User: The target is the cyanophage baseplate Pam3 plug gp18 domain-containing protein from Formicincola oecophyllae.

Target: MITIYFEPSQYTAPPFQFSCALAEDNMTVSITWNAAAGRWYFRLQDGSFETLLYRPLIASPVDYDFNLVAGLSASSIVFREATQMFEITP

Starting nanobody, numbered sequentially: QVQLQESGGGLVQAGGSLRLSCAASGTSEYYLLMGWYRQAPGKEREFVATITLRGRTNYADSVKGRFTISRDNAKNTVYLQMNSLKPEDTAVYYCAVQTSSPWARLYWGQGTQVTVSS

Here is the predicted structure of the unmutated complex.
Amino acid sequence: MITIYFEPSQYTAPPFQFSCALAEDNMTVSITWNAAAGRWYFRLQDGSFETLLYRPLIASPVDYDFNLVAGLSASSIVFREATQMFEITP
Amino acid sequence: QVQLQESGGGLVQAGGSLRLSCAASGTSEYYLLMGWYRQAPGKEREFVATITLRGRTNYADSVKGRFTISRDNAKNTVYLQMNSLKPEDTAVYYCAVQTSSPWARLYWGQGTQVTVSS
């Protein structure tokens, strides 16, 4: 399990980004503020920079894993609100 | 570029204690997250503990109640106080940091060996 810290209170550019190795490919995650929806969004891009997923950043509570890439990858990515960390399990 | 220097590893008897230190240096960045991972021979590198700039801590279940992470922001140094050490805590311990860069990544230290004898 790899952790990446993100403070969701930051609203300024550039977008928060990191790469991670998932079972299917080396991916790029971007977290951006969606002004129309008034919330942070999660974007997943594959090794060819094609967008595979674009969805609201949904945080998980301490006792439940909301896998942001469920149905798309055998790996998991969870954003933990209590610690403000992405938990990446390849 | 971030430079990390671990210290404090060594040989200790089961039930003993060690304190690891890691000093971070580099150009003009905040260290948003500092922490420790470990790798035993023939095993994957595993999470041990992290501490944010504001002092929020997170621990692996296997070390909760035995290990305490702390940091000194004036020195950009993270510490791991390891108590009630067990032979299964034997590993190379790696310091890890995440800076304030919008391209987030972990920077790694060289590692310090911890050996717990029975």

Model: All structures and binding effects here are computed predictions, not measurements.

User: Binder L33 in CDR1 contacts target Y5 and M85, while R56 in CDR2 touches target T83 and hydrogen-bonds to A82's backbone. What's the likely effect of L33F with R56Q?

Model: A large predicted loss in binding. No reliable complex emerges, so neither substitution can be singled out.

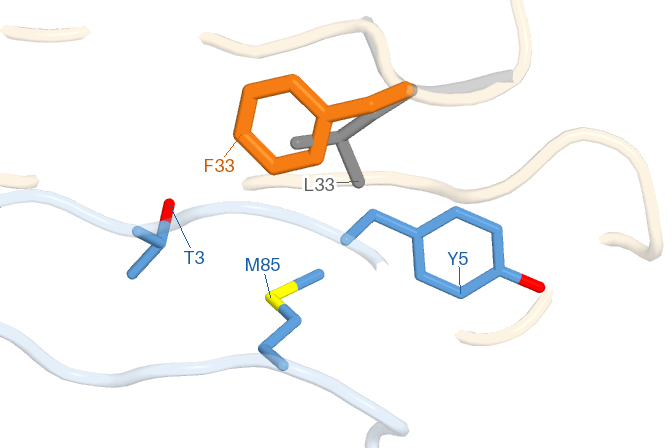
L33F overlaid on the reference pose, old side chain gray, new orange, and target T3, Y5 and M85 blue. Throughout, dashed lines are the polar contacts of just the one model drawn; a bond that most other predictions lack is treated as absent in the text.

User: CDR2's N58 touches target T83, and CDR3's S100 has no steady partner. Briefly: N58L plus S100R, and binding?

Model: Predicted to improve greatly, making this mutant the reference. R100 forms a salt bridge with target E7 and a hydrogen bond with Q10, while L58 only grazes the target. Binder S101 and P102 also reach target Y11, so better CDR3 anchoring may contribute.

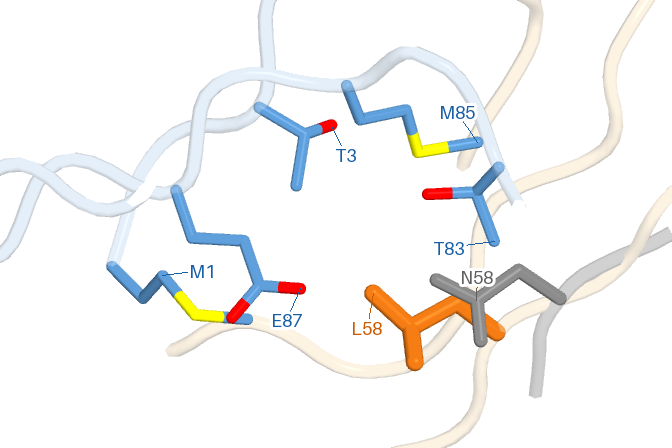
N58L near target M1, T3, T83, M85 and E87.

User: CDR2's T50 grazes target T3 and M85, and R56 bonds to target A82. CDR3's A104 touches target F16 and pairs backbones with Q17. Do T50S, R56M and A104L weaken binding?

Model: Yes, in the prediction. L104 adds contacts with target I4, F6 and F18, but hydrogen bonds to target A82 and Q10 disappear, perhaps outweighing the extra packing.

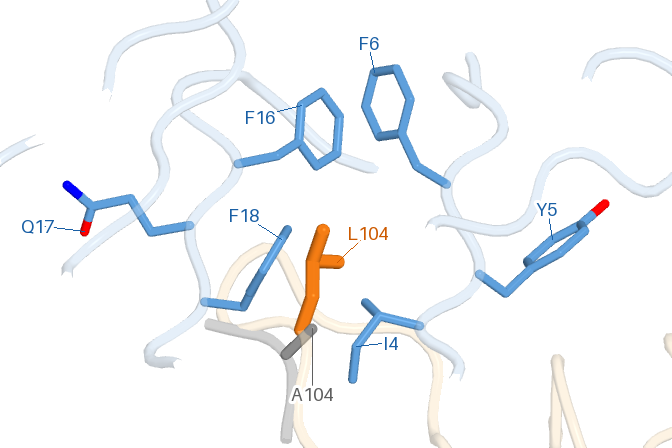
A104L among target I4, F6, F16 and F18.

User: CDR2's T57 brushes target T83, and CDR3's L106 rests against target I2 and I4. If built, would a T57R/L106V mutant outbind the reference?

Model: Probably not; it is predicted to fall far short, with no dependable placement. Valine may be too short for those isoleucines, though T57R could also matter.

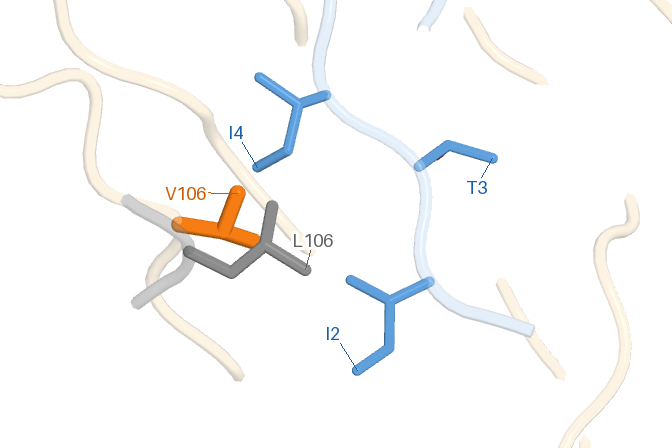
L106V beside target I2, T3 and I4.

User: Binder L58 skims target M1, T3, M85 and E87, and CDR3's S101 makes a backbone hydrogen bond to target Y11. Imagine L58Q with S101V: how would affinity compare?

Model: Much lower predicted affinity. The complex is too uncertain to explain why.

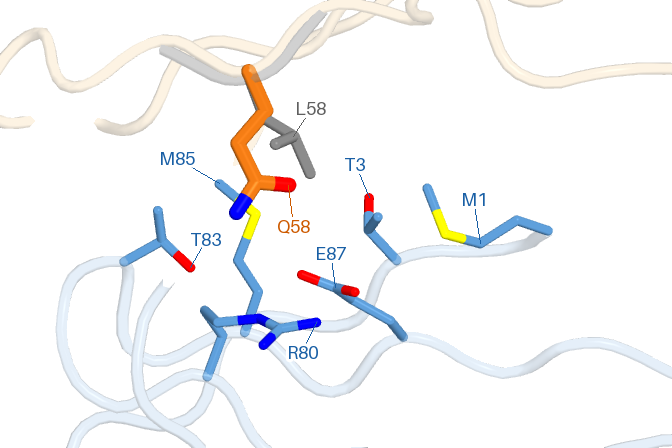
L58Q overlaid on the reference pose near target M1, T3, M85 and E87.

User: Binder R100 engages target E7 and Q10. CDR3's P102 contacts target Y11 and P14 and pairs backbones with Q17. What should R100E with P102Y do?

Model: A loss in binding is expected. Y102 keeps proline's contacts, but E100 loses the salt bridge, and its negative charge probably repels target E7.

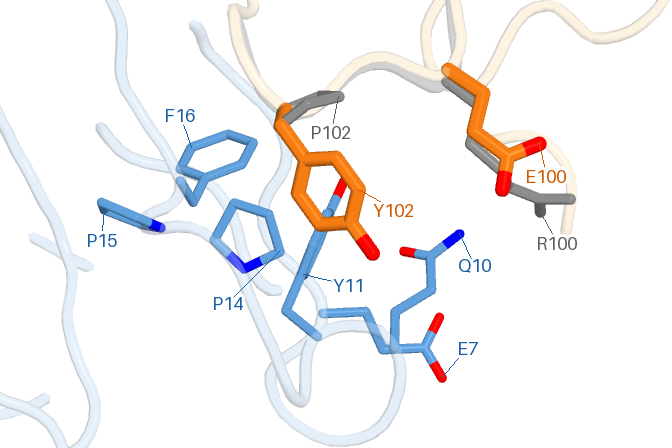
R100E and P102Y near target E7, Q10, Y11 and P14.

User: Binder S101, P102 and A104 line target Y11, P14, F16 and Q17. Briefly: S101G, P102V and A104S, and binding?

Model: Severely impaired in the model, with no settled arrangement. Adding glycine while removing proline may leave the loop too flexible.

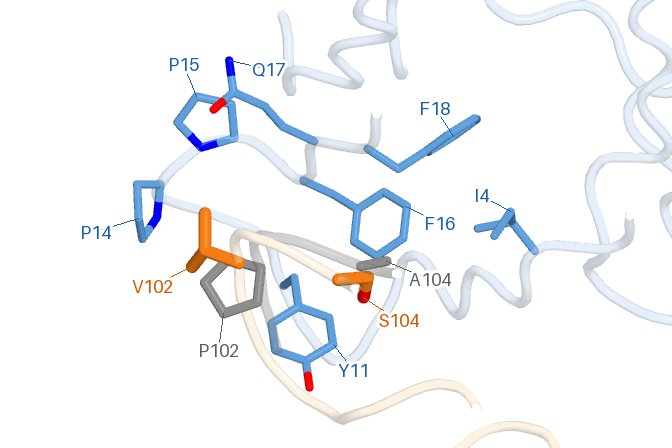
P102V and A104S near target Y11, P14, F16 and Q17.

User: Binder R100 pairs with target E7, and P102 lies against target Y11 and P14. Do R100I and P102S weaken binding?

Model: Yes, they are predicted to. I100 has no lasting partner, and S102 keeps only the backbone bond to target Q17. Lost charge pairing and lost ring packing could both contribute.

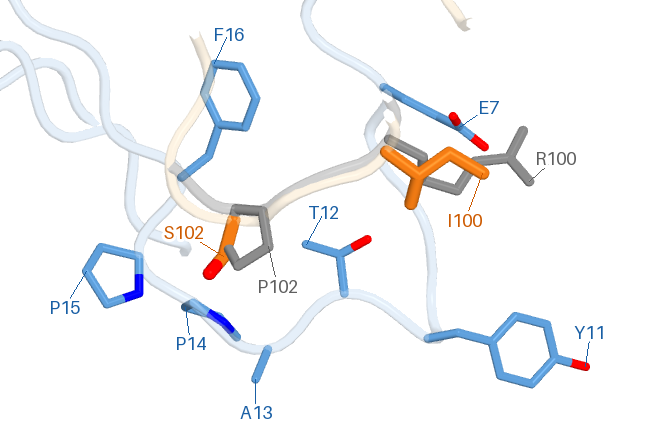
R100I and P102S near target E7, Y11 and P14.

User: In CDR1, L32 touches target Y5, and L33 target T3, Y5 and M85. Binder L106 covers target I2 and I4. Would an L32S/L33I/L106G mutant beat the reference?

Model: Probably not; predicted binding is far weaker, without a trustworthy complex. Replacing these leucines plausibly strips away hydrophobic packing.

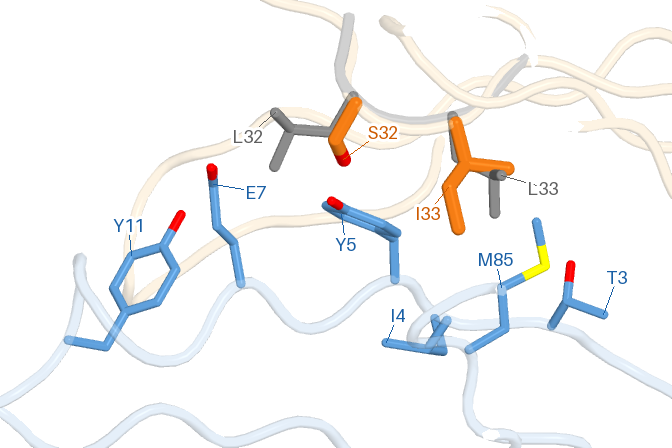
L32S and L33I overlaid on the reference pose near target T3, Y5 and M85.

User: Binder P102 and A104 pair backbones with target Q17, and CDR3's R105 grazes target I4. Imagine P102A, A104S and R105H: how would affinity compare?

Model: Far lower, by prediction. Placement is uncertain, though a looser loop or a polar serine beside target F16 might be responsible.

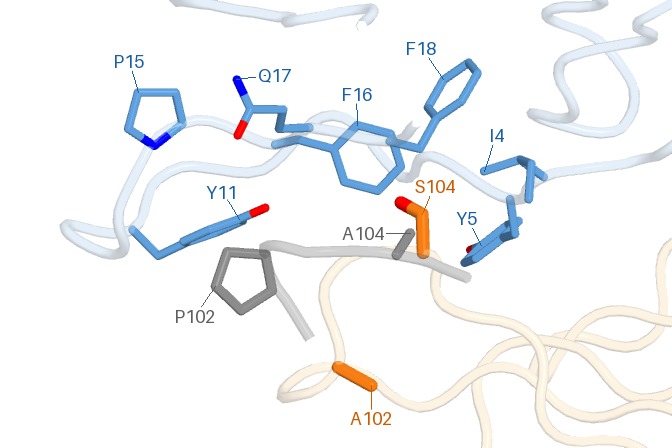
P102A and A104S near target Y11, F16 and Q17.

User: Binder A104 meets target F16, R105 brushes target I4, and L106 contacts target I2 and I4. What's the likely effect of A104M, R105Y and L106G?

Model: A large computed loss in binding, with no reliable geometry. Glycine cannot replace leucine's packing, although the other substitutions may hurt too.

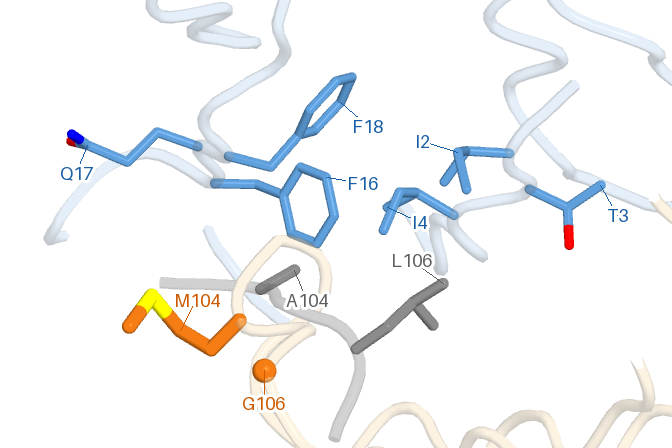
A104M and L106G overlaid on the reference pose near target I2, I4 and F16.

User: CDR1's E29 and Y30 lack steady target contacts, and CDR3's W103 touches target Q17. Briefly: E29F, Y30I and W103Y, and binding?

Model: Predicted to improve, so this mutant becomes the reference. Y103 reaches target P14 as well as Q17, and binder L32 and L33 gain target E7 and I4 respectively, though R100 loses target Q10. The smaller ring may fit better, but F29 and I30, still without steady contacts, could help indirectly.

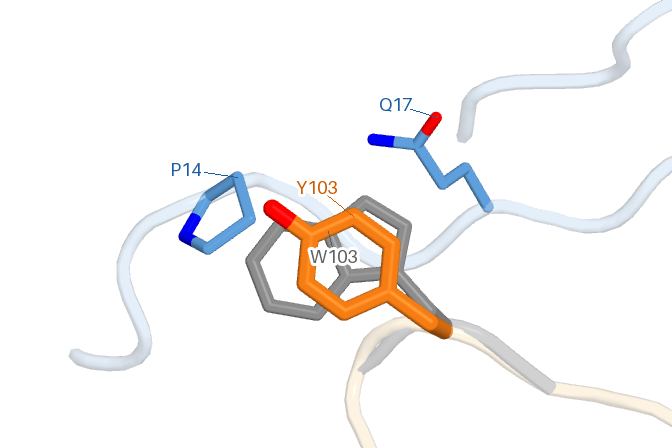
W103Y beside target P14 and Q17.

User: CDR2's T52 and CDR3's Q98 touch target Y5, with Q98 also bonding to its backbone. Binder L106 covers target I2 and I4. Do T52M, Q98W and L106G weaken binding?

Model: Yes, sharply in the prediction, leaving no credible complex. Crowding around target Y5 may compound the missing leucine.

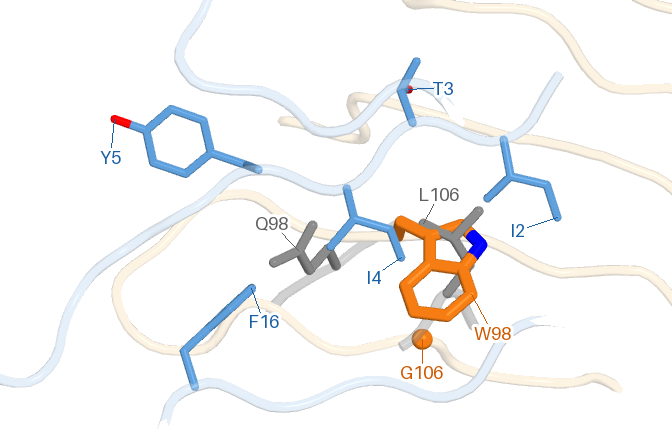
Q98W and L106G near target I2, I4 and Y5.

User: Binder R56 bonds to target A82, and A104 contacts target F16 and Q17. If built, would R56I/A104Y beat the reference?

Model: Probably not; modelled binding falls far short. Y104 adds target F18, while I56 touches target T83 without the A82 bond. As with R56M and A104L, added bulk apparently cannot compensate for losing arginine, or is itself harmful.

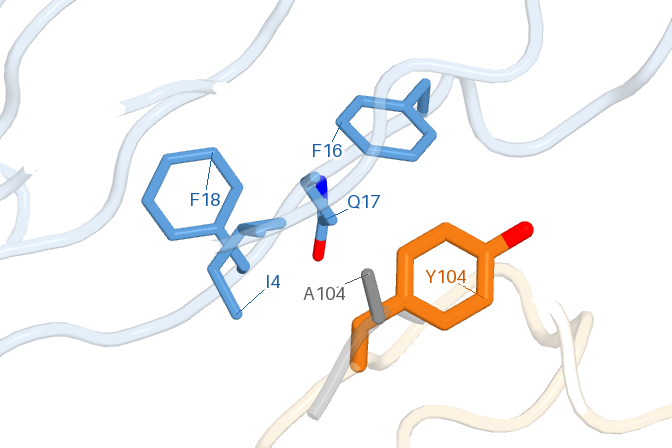
A104Y near target F16, Q17 and F18.

User: CDR2's L53 and R54 have no steady target partners in the reference. Imagine L53R with R54G: how would affinity compare?

Model: Predicted affinity is roughly unchanged, and the reference stays. Neither new residue engages the target, which probably explains the tolerance.

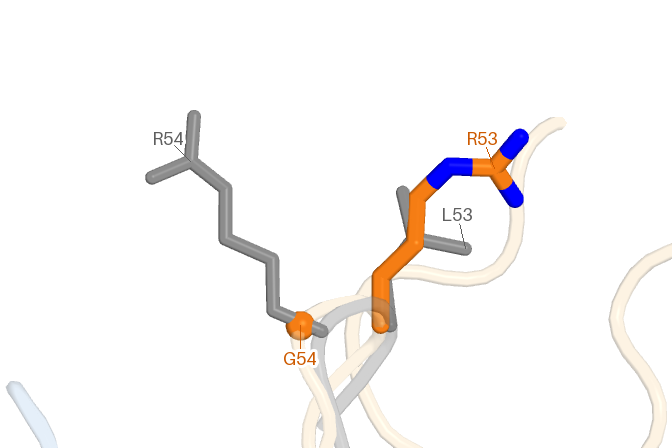
L53R and R54G, with no target residue close enough to draw.

User: Binder A104 sits against target F16 and pairs backbones with Q17, while binder L106 touches target I2 and I4. What should A104V with L106R do?

Model: A large drop in binding is expected, and the nanobody finds no convincing position. A charged arginine probably suits the two hydrophobic isoleucines poorly, though the branched valine could also disturb the backbone pairing.

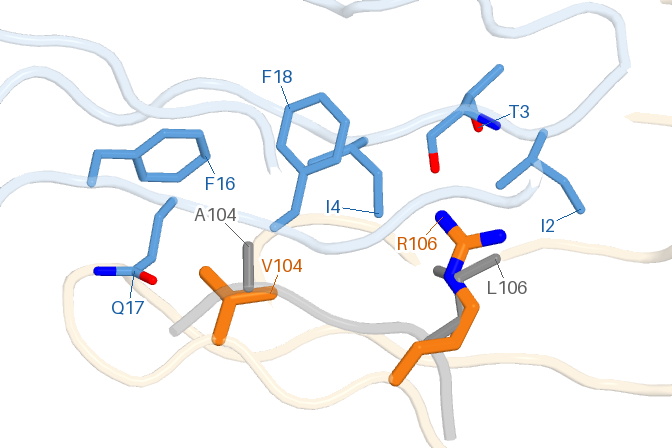
A104V and L106R overlaid on the reference pose near target I2, I4, F16 and Q17.

User: Binder P102 and Y103 both contact target P14 and Q17, and L106 spans target I2 and I4. Briefly: P102A, Y103W and L106M, and binding?

Model: Greatly impaired, by prediction. A102 keeps proline's contacts and adds target Y11, W103 trades target P14 for F18 and T28, and M106 loses target I2. The lost packing may matter more than the gains.

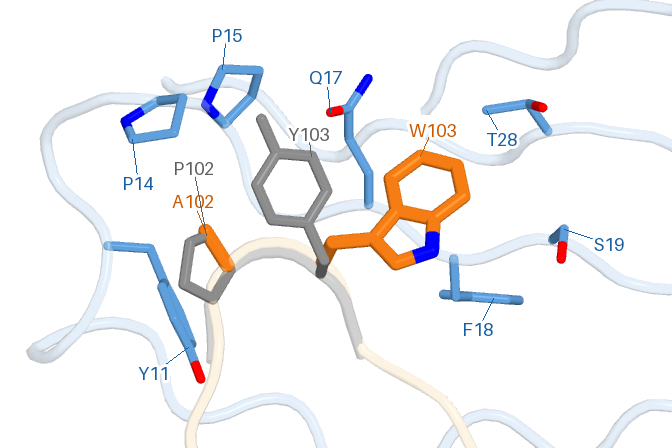
P102A and Y103W near target Y11, P14, Q17, F18 and T28.

User: Binder T52 touches target Y5, and Y103 target P14 and Q17. Do T52F and Y103H weaken binding?

Model: Yes, severely in the model. F52 adds target M85, while H103 hydrogen-bonds to target Q17 but leaves P14. Contacts also shift elsewhere, suggesting a disturbed fit.

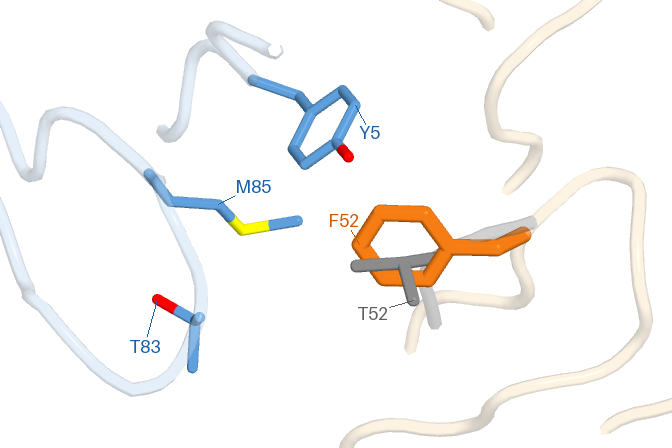
T52F near target Y5, T83 and M85.

User: Binder L32 contacts target Y5 and E7, and L58 skims target M1, T3, M85 and E87. If built, would an L32M/L58Y mutant outbind the reference?

Model: Probably not; the predicted loss is large. Y58 touches target T83 and hydrogen-bonds to E87, while M32 loses target E7 and binder L33 loses target I4. These modest changes do not explain so steep a drop.

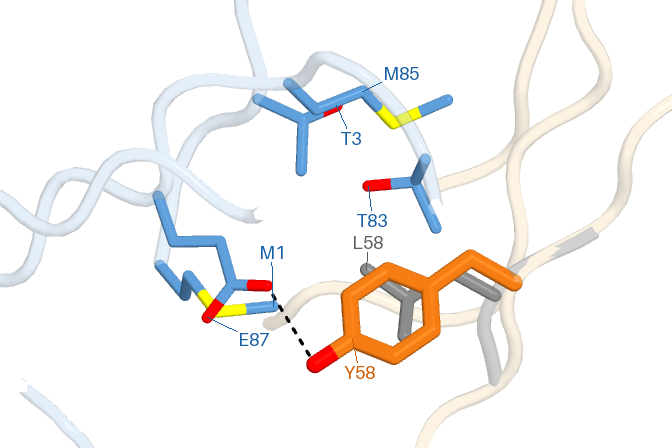
L58Y near target T83, M85 and E87.

User: Which design is best overall?

Model: The one carrying E29F, Y30I, N58L, S100R and W103Y. It has a confidently modelled interface and is predicted to bind far better than the start.

Final sequence: QVQLQESGGGLVQAGGSLRLSCAASGTSFIYLLMGWYRQAPGKEREFVATITLRGRTLYADSVKGRFTISRDNAKNTVYLQMNSLKPEDTAVYYCAVQTRSPYARLYWGQGTQVTVSS

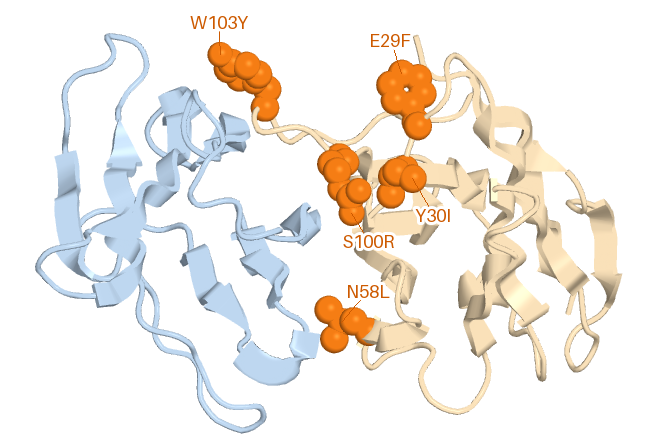
The final complex, target pale blue and binder pale orange, with substituted side chains as orange spheres.

User: What does this target want from a binder?

Model: The predictions favor hydrophobic cover along the target's first strand, I2 to Y5, from binder L32, L33 and L106 and framework Y37, F47 and W108, with Y37 and Q98 hydrogen-bonding to its backbone. They favor arginine at binder 100 for target E7, and at 56 for target A82's backbone. Along target P14 to Q17, they prefer the binder's rigid P102, aromatic Y103 and small A104.

Substitutions always come in groups here, so individual roles remain inferences. Still, the predictions argue against replacing binder L106, removing either arginine, loosening CDR3, or enlarging binder positions 52 and 104 merely to add contacts.